The target is a bacterial superoxide dismutase: MKRISMILILLASFLYSHCQIPCGIYDDNAKVKEMLQDVATIKKALNSISELSKKKDAQSYNQLIRWVNNKEAHSQNIIATISDYFLTQRVKESQKDYVQRLKEHHKVIIDAMKTKQNSDMKYANELEKSILKLVK

The starting binder is a nanobody, numbered sequentially along its chain: QVQLVESGGGLVQVGGSLRLSCVVSGSIFGPYLMGWYRQAPGKRREMVADIFSDGSTDYAGSVKGRFTISRDNAKKTSYLQMNNVKPEDTGVYYCRLIQDRNYWGQGTQVTVSS

Structure prediction before any mutation:
């Protein structure tokens, strides 16, 4: 009784632990949610950059640099999510729509890169659209 | 829990107009797409119109120039203005919201009569 129960508990723990990082159980919706939250932060950063760029004092300059760095970081988080989660674990050569999936995921990377390189809100809006297109 | 409630469906004469509304309730985080799909009897559900948070839109070719999608972000509401309706516009119209997943409304019937 105890030995069988201990074996079952150990097996359950192994299966659970084995599924935490690259396992057959995925949460694509949670990853999309994370990227959409990154977009919301990018948009907030862009608004703050636009406002602060009109000011000329040292504190406003310091805050502007911090918002640029925040935009860079959140744009990079989206690129990492696409690369490490979606392209590595979810887009597979065996899928009938494999090429379309590759194009859609690469489009997100391109759009995220453009939000790093630019301060225009239109790039965050395009990034939002390409992320939403991943939702089936 | 996100819920979508359509309204405004009903009977409309050919060449007439009708306005559908979809109100979003529940928890919403960050950006989302709103849209309208329709299903005619014996046919598959098809896209009618989409509207993004920046106001940009896409339309099915069969409705372009006749239907207009709009949204009020403050009210979390989308509208489908249906003008110059045709018999082929008859069907159940579903509100769609895309965020981290798809959300669908219960549908509202539109019947175009001569």
């Amino acid at each position: 009784m105890k030995r069988i129960s201990m074996i079952l508990i150990l097996l359950a723990s192994f299966l659970y632990s084995h599924c935490q990082i690259p396992c057959g159980i995925y949460d694509d919706n949670a990853k999309v949610k994370e990227m959409l939250q990154d977009v919301a932060t990018i948009k907030k950063a862009l608004n703050s950059i636009s406002e602060l760029s009109k000011k000329k004092d040292a504190q406003s300059y310091n805050q502007l640099i911090r918002w640029v760095n925040n935009k860079e970081a959140h744009s990079q988080n989206i690129i990492a999510t696409i690369s490490d989660y979606f392209l590595t674990q979810r887009v597979k050569e065996s899928q009938k729509d494999y090429v379309q999936r590759l194009k859609e995921h690469h489009k997100v990377i391109i759009d995220a890169m453009k939000t790093k390189q630019n301060s225009d809100m239109k790039y965050a809006n395009e990034l939002e659209k390409s992320i939403l297109k991943l939702v089936k | 829990q996100v819920q979508l409630v359509e309204s405004g469906g009903g009977l409309v004469q050919v060449g007439g107009s009708l306005r559908l509304s979809c109100v979003v309730s529940g928890s919403i985080f960050g950006p989302y797409l709103m849209g309208w799909y329709r299903q005619a009897p014996g046919k598959r559900r098809e896209m009618v119109a989409d509207i993004f948070s920046d106001g940009s839109t896409d339309y099915a070719g069969s409705v372009k120039g006749r239907f207009t999608i709009s949204r009020d972000n403050a009210k979390k509401t989308s509208y489908l203005q249906m003008n110059n309706v045709k018999p082929e516009d008859t069907g159940v119209y579903y509100c769609r919201l895309i965020q981290d997943r798809n959300y669908w409304g219960q549908g509202t019937q539109v019947t175009v009569s001569s």

All structures and outcomes here are computed predictions, untested by experiment.

Binder Y32 in CDR1 grazes target E128 and L132, while F52 in CDR2 rests against target K129. With Y32->F/F52->L, is binding tightened or loosened?

Greatly loosened, the prediction suggests. No reliable pose emerges, so contacts cannot show whether losing the hydroxyl at 32 or the ring at 52 matters more. The starting sequence remains the working design.

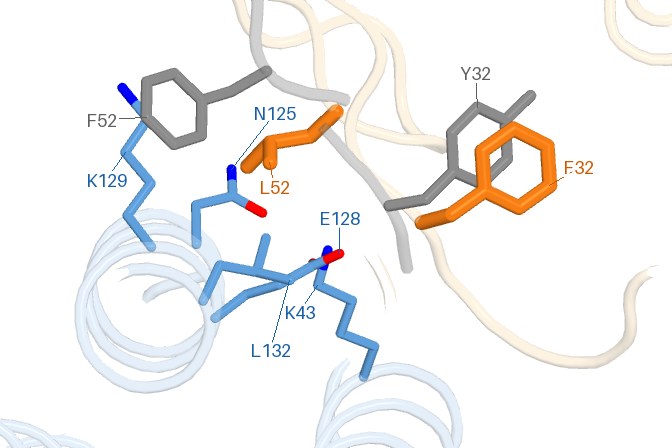
F52->L and Y32->F are shown with old side chains in gray, new ones in orange, and target K43, N125, E128, K129 and L132 in blue. Here and below, any dashes link polar atoms that lie close in one sampled model; the text counts only contacts that most of the models share.

Binder F29 in CDR1 lies against target K33 and L36, and F52 against target K129. Is the F29->M/F52->Y variant a stronger or weaker binder than the working design?

Weaker, as modelled. Y52 meets target K129 and L132, but M29 finds no lasting contact, and binder D100 loses target V32. A flexible methionine may be a poor substitute for the broad ring at 29, though the two changes are not separated.

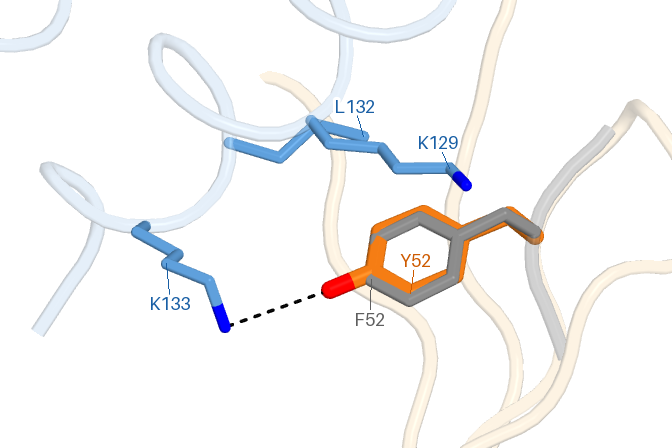
F52->Y is shown with target K129, L132 and K133.

In the binder's CDR3, R96 brushes target K136, and D100 sits against target N29, V32 and K33. What is R96->Q/D100->K likely to do to binding?

Likely diminish it sharply. The model gives no dependable pose. Placing a positive charge beside target K33 is a plausible cause, but losing the arginine may also count.

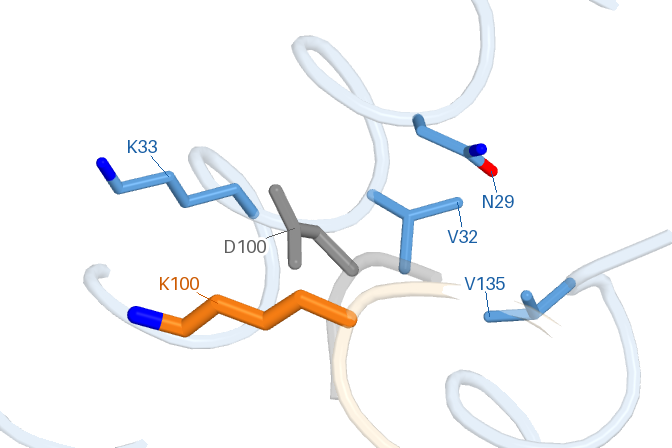
D100->K is shown with target N29, V32, K33 and V135.

Binder Y32 and L33 both skim target L132, with Y32 also near target E128. In CDR2, D54 touches target N125 and forms a salt bridge with K129. Does Y32->F/L33->D/D54->L gain or lose affinity compared with the working design?

It loses a great deal of predicted affinity, and its placement is uncertain. Removing a salt bridge and bringing a carboxylate near a hydrophobic leucine could both be costly.

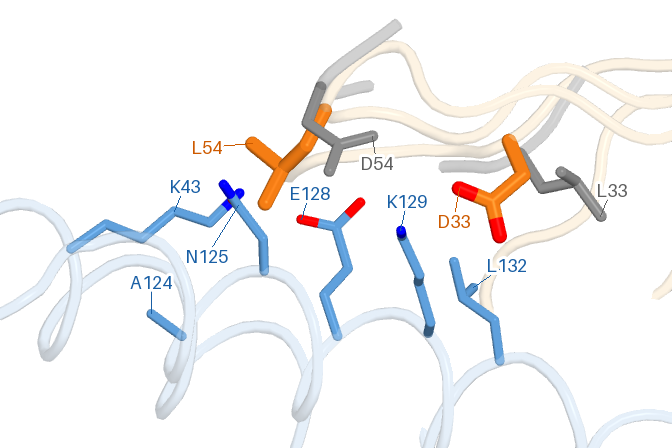
D54->L and L33->D are overlaid on the earlier design's pose, with target residues including N125, E128, K129 and L132.

Y32->Q/D54->E again replaces the binder ring near target E128 and L132, and the aspartate that meets target N125 and K129. Is binding tightened or loosened?

Loosened, by the look of the model. Q32 only grazes target L132, and E54 only grazes K129, without the salt bridge. Binder D58 gains a bridge to target K133, but F29 loses target L36. Keeping the charge at 54 may not suffice when the side chain lengthens.

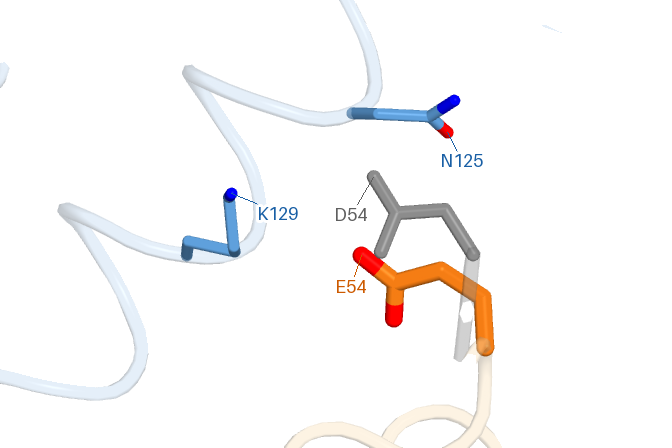
D54->E is shown with target N125 and K129.

Binder F52 contacts target K129, and D100 contacts target N29, V32 and K33. Does F52->Y/D100->E make a stronger or weaker binder?

Stronger, by prediction, and it becomes the working design. Both new residues keep the same partners, while binder R101 loses target N29, so the contacts do not explain the gain. Glutamate may carry its negative charge to a better spot near target K33, but neither change is tested alone.

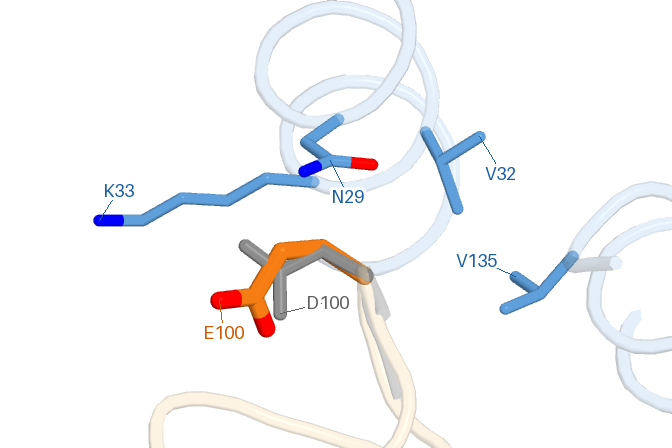
D100->E is shown with target N29, V32, K33 and V135.

Binder D58 in CDR2 has no consistent partner. In CDR3, I98 leans on target V135, and N102 hydrogen-bonds to the backbone of target K136. What is D58->E/I98->V/N102->S likely to do to binding?

Enhance it, the model predicts, and all three changes are carried forward. E58 forms a salt bridge with target K133, plausibly helped by its extra reach. The smaller V98 and S102 preserve the old contacts, and binder R96 gains a hydrogen bond to the backbone of target V135, perhaps because the trimmed loop settles closer.

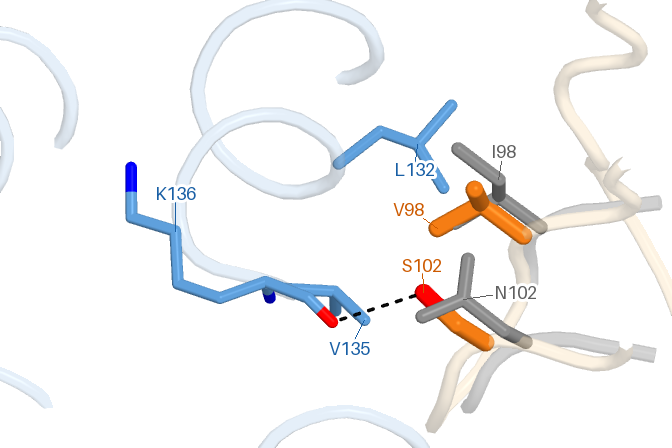
I98->V and N102->S are shown with target L132, V135 and K136.

Binder F29 covers target K33 and L36, L33 skims target L132, and S56 in CDR2 hydrogen-bonds to target K129. Does F29->I/L33->I/S56->T gain or lose affinity?

It loses predicted affinity. I33 fits against target L132 and T56 keeps the hydrogen bond, but I29 has no stable contact. Binder Y52 also loses target L132, and S53 its hydrogen bond to target E128. Like methionine, isoleucine fails to hold the contacts at 29, suggesting that hydrophobicity alone is insufficient there.

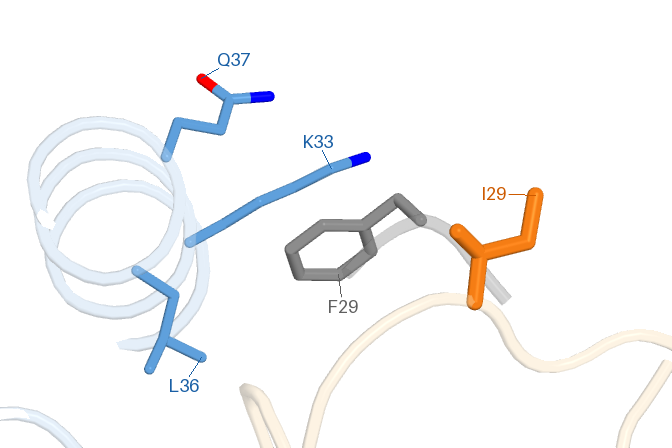
F29->I is shown with target K33, L36 and Q37.

Binder P31 in CDR1 rests on target E128, and E100 on target N29, V32 and K33. With P31->Y/E100->L, is binding tightened or loosened?

Loosened considerably in the prediction, with no trustworthy pose to inspect. As with D100->K, the acid near target K33 disappears, which may be the common cause, although the bulky tyrosine cannot be ruled out.

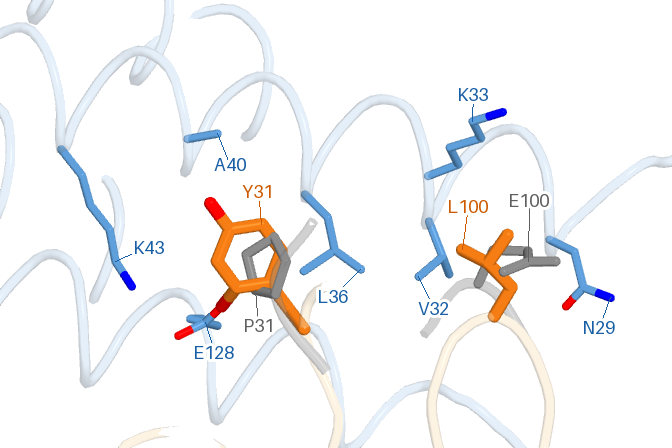
E100->L and P31->Y are shown with target residues including N29, V32, K33, L36 and E128.

Binder P31 touches target E128, while R96 hydrogen-bonds to the backbone of target V135. Is P31->M/R96->Y a stronger or weaker binder than the working design?

Weaker, as computed. Neither new residue holds a contact, and binder S102 loses its bond to target K136. Binder Y32 does settle onto target L36, E128 and L132, but losing both backbone hydrogen bonds at the target's tail probably outweighs this.

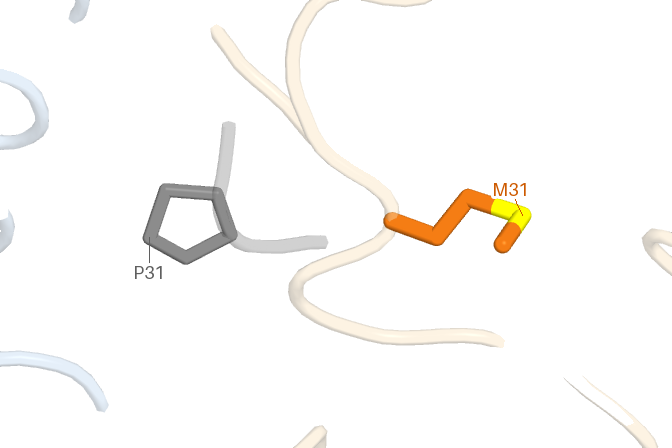
P31->M is shown with the old binder overlaid on the new pose and no target residue near enough to draw.

Binder P31 still lies against target E128, and Y52 against target K129 and L132. What is P31->F/Y52->F likely to do to binding?

It is expected to enhance it, and this becomes the working design. F52 lies along target K129 and K133, whose long hydrocarbon stems suit a ring. F31 has no persistent contact, yet neighboring Y32 now nestles against target L36, E128 and L132. That also happened with M31, so removing proline may let CDR1 rearrange, though the gain belongs to the pair of changes.

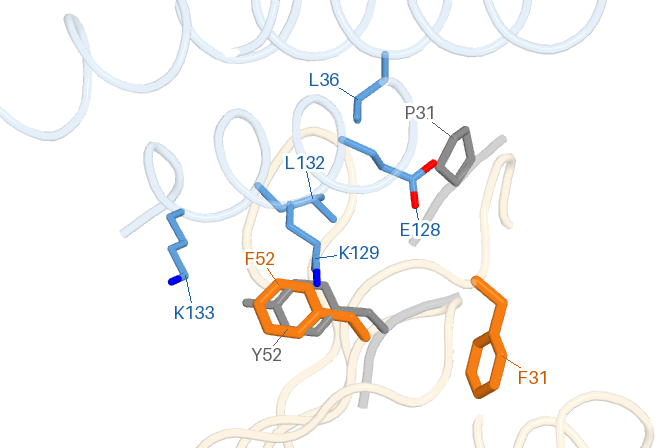
Y52->F and P31->F are shown with target L36, E128, K129, L132 and K133.

Binder Y32 sits on target L36, E128 and L132. In CDR3, R101 again touches target N29, and S102 bonds to the backbone of target K136. Does Y32->K/R101->E/S102->L gain or lose affinity?

It loses heavily in predicted affinity, and the pose shifts. K32 retains only target L132, E101 forms a salt bridge with target K33, and L102 trades the hydrogen bond for contact with target V135. Binder F29 loses target K33, and S53 its bond to target E128. The new charge pair apparently cannot repay the lost ring packing and hydrogen bonds.

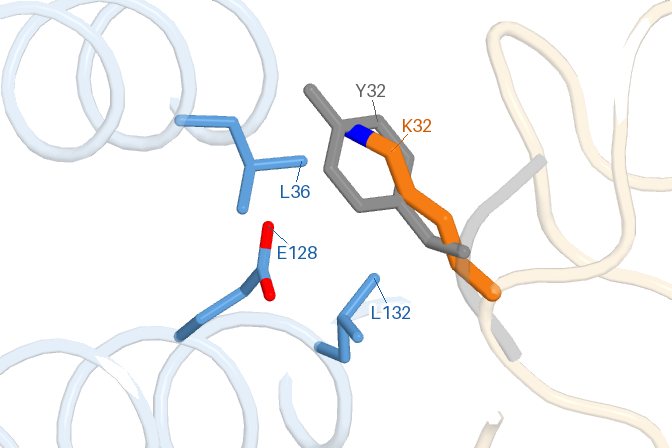
Y32->K is shown with target L36, E128 and L132.

In the binder's CDR2, S53 hydrogen-bonds to target E128, and S56 to target K129. With S53->Y/S56->D, is binding tightened or loosened?

Loosened, according to the model. Y53 finds no regular partner, and D56 forms a salt bridge with target K129 but approaches the like charge of target E126. Binder F31 picks up target K43 and E128 while Y32 loses its packing. Small, neutral hydroxyl groups seem better suited to this patch of mixed charge.

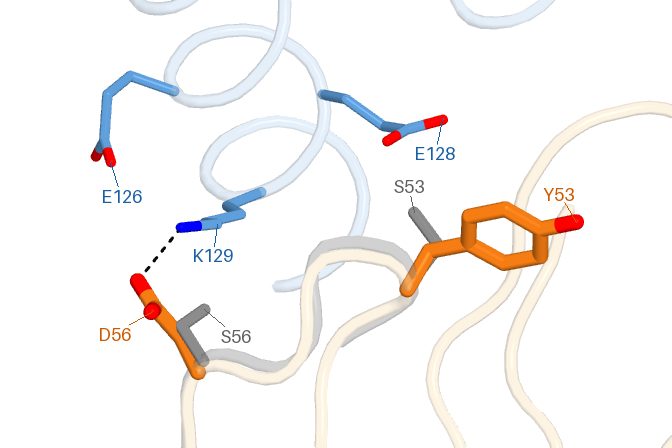
S56->D and S53->Y are shown with target E126, E128 and K129.

Binder F52 spans target K129 and K133, and E58 forms a salt bridge with the latter. Is F52->T/E58->Y a stronger or weaker binder than the working design?

Much weaker, by prediction. T52 reaches only target K129, and Y58 merely brushes it. Binder L33 also loses target L132. Both changed positions give up target K133, which probably accounts for much of the drop.

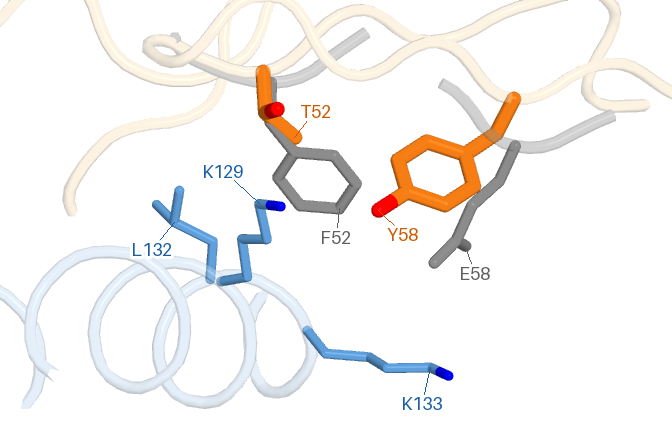
F52->T and E58->Y are shown with target K129, L132 and K133.

Binder F29 rests on target K33 and L36, while Q99 in CDR3 lightly touches target V32, L36, L132 and V135. What is F29->M/Q99->W likely to do to binding?

Diminish it greatly, the model suggests. W99 meets target K33, but M29 again holds nothing. Binder F31 gains target V39, A40 and K43, while Y32 leaves target L36, E128 and L132. Losing the ring at 29, adding bulk at 99, or both may displace CDR1.

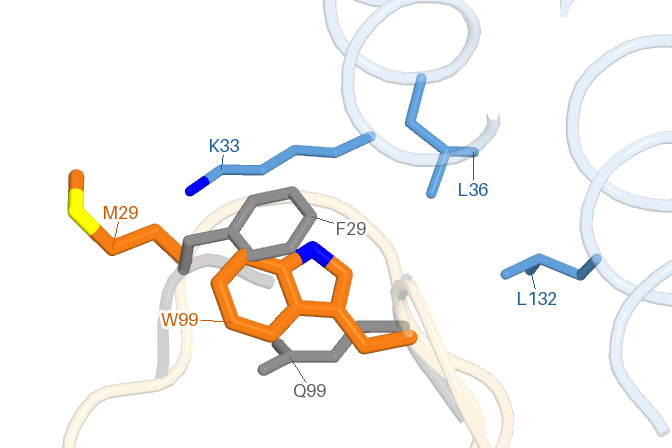
Q99->W and F29->M are shown with target K33, L36 and L132.

The best design carries P31->F/D58->E/I98->V/D100->E/N102->S and is predicted to bind far better than the start, with a confidently modelled interface: QVQLVESGGGLVQVGGSLRLSCVVSGSIFGFYLMGWYRQAPGKRREMVADIFSDGSTEYAGSVKGRFTISRDNAKKTSYLQMNNVKPEDTGVYYCRLVQERSYWGQGTQVTVSS

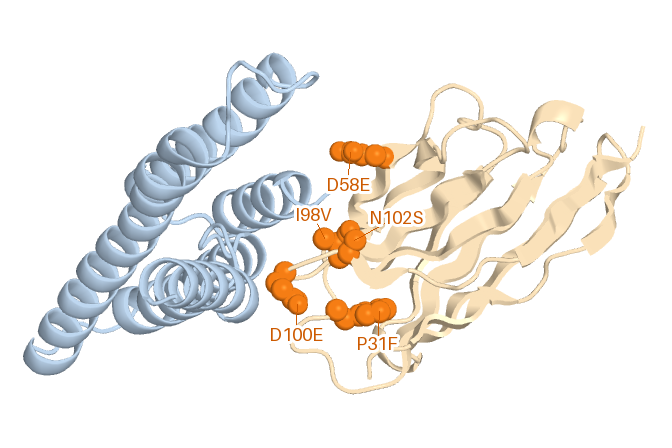
The final complex is shown with the target in pale blue, the binder in pale orange, and side chains that differ from the start as orange spheres.

Against this target, the predictions favor aromatic rings on the helices: binder F29 on target K33 and L36, Y32 on target L36, E128 and L132, and F52 along target K129 and K133, where tyrosine is also tolerated. Replacing binder P31 appears to help Y32 settle, and L33 adds hydrophobic contact with target L132.

They also favor acids of suitable length facing the target's lysines: aspartate at binder position 54 for K129, and glutamates at 58 for K133 and 100 for K33. Serines at binder positions 53 and 56 supply hydrogen bonds, while binder R96, V98 and S102 hold the target's tail through backbone bonds and compact packing.

Since every change came with others, these preferences are inferences. They argue against giving up the binder's rings at 29, 32 and 52, removing the acids that face the lysines, adding another acid near target E126, or trading the hydrogen bonds at binder positions 53, 96 and 102 for bulky hydrophobic side chains.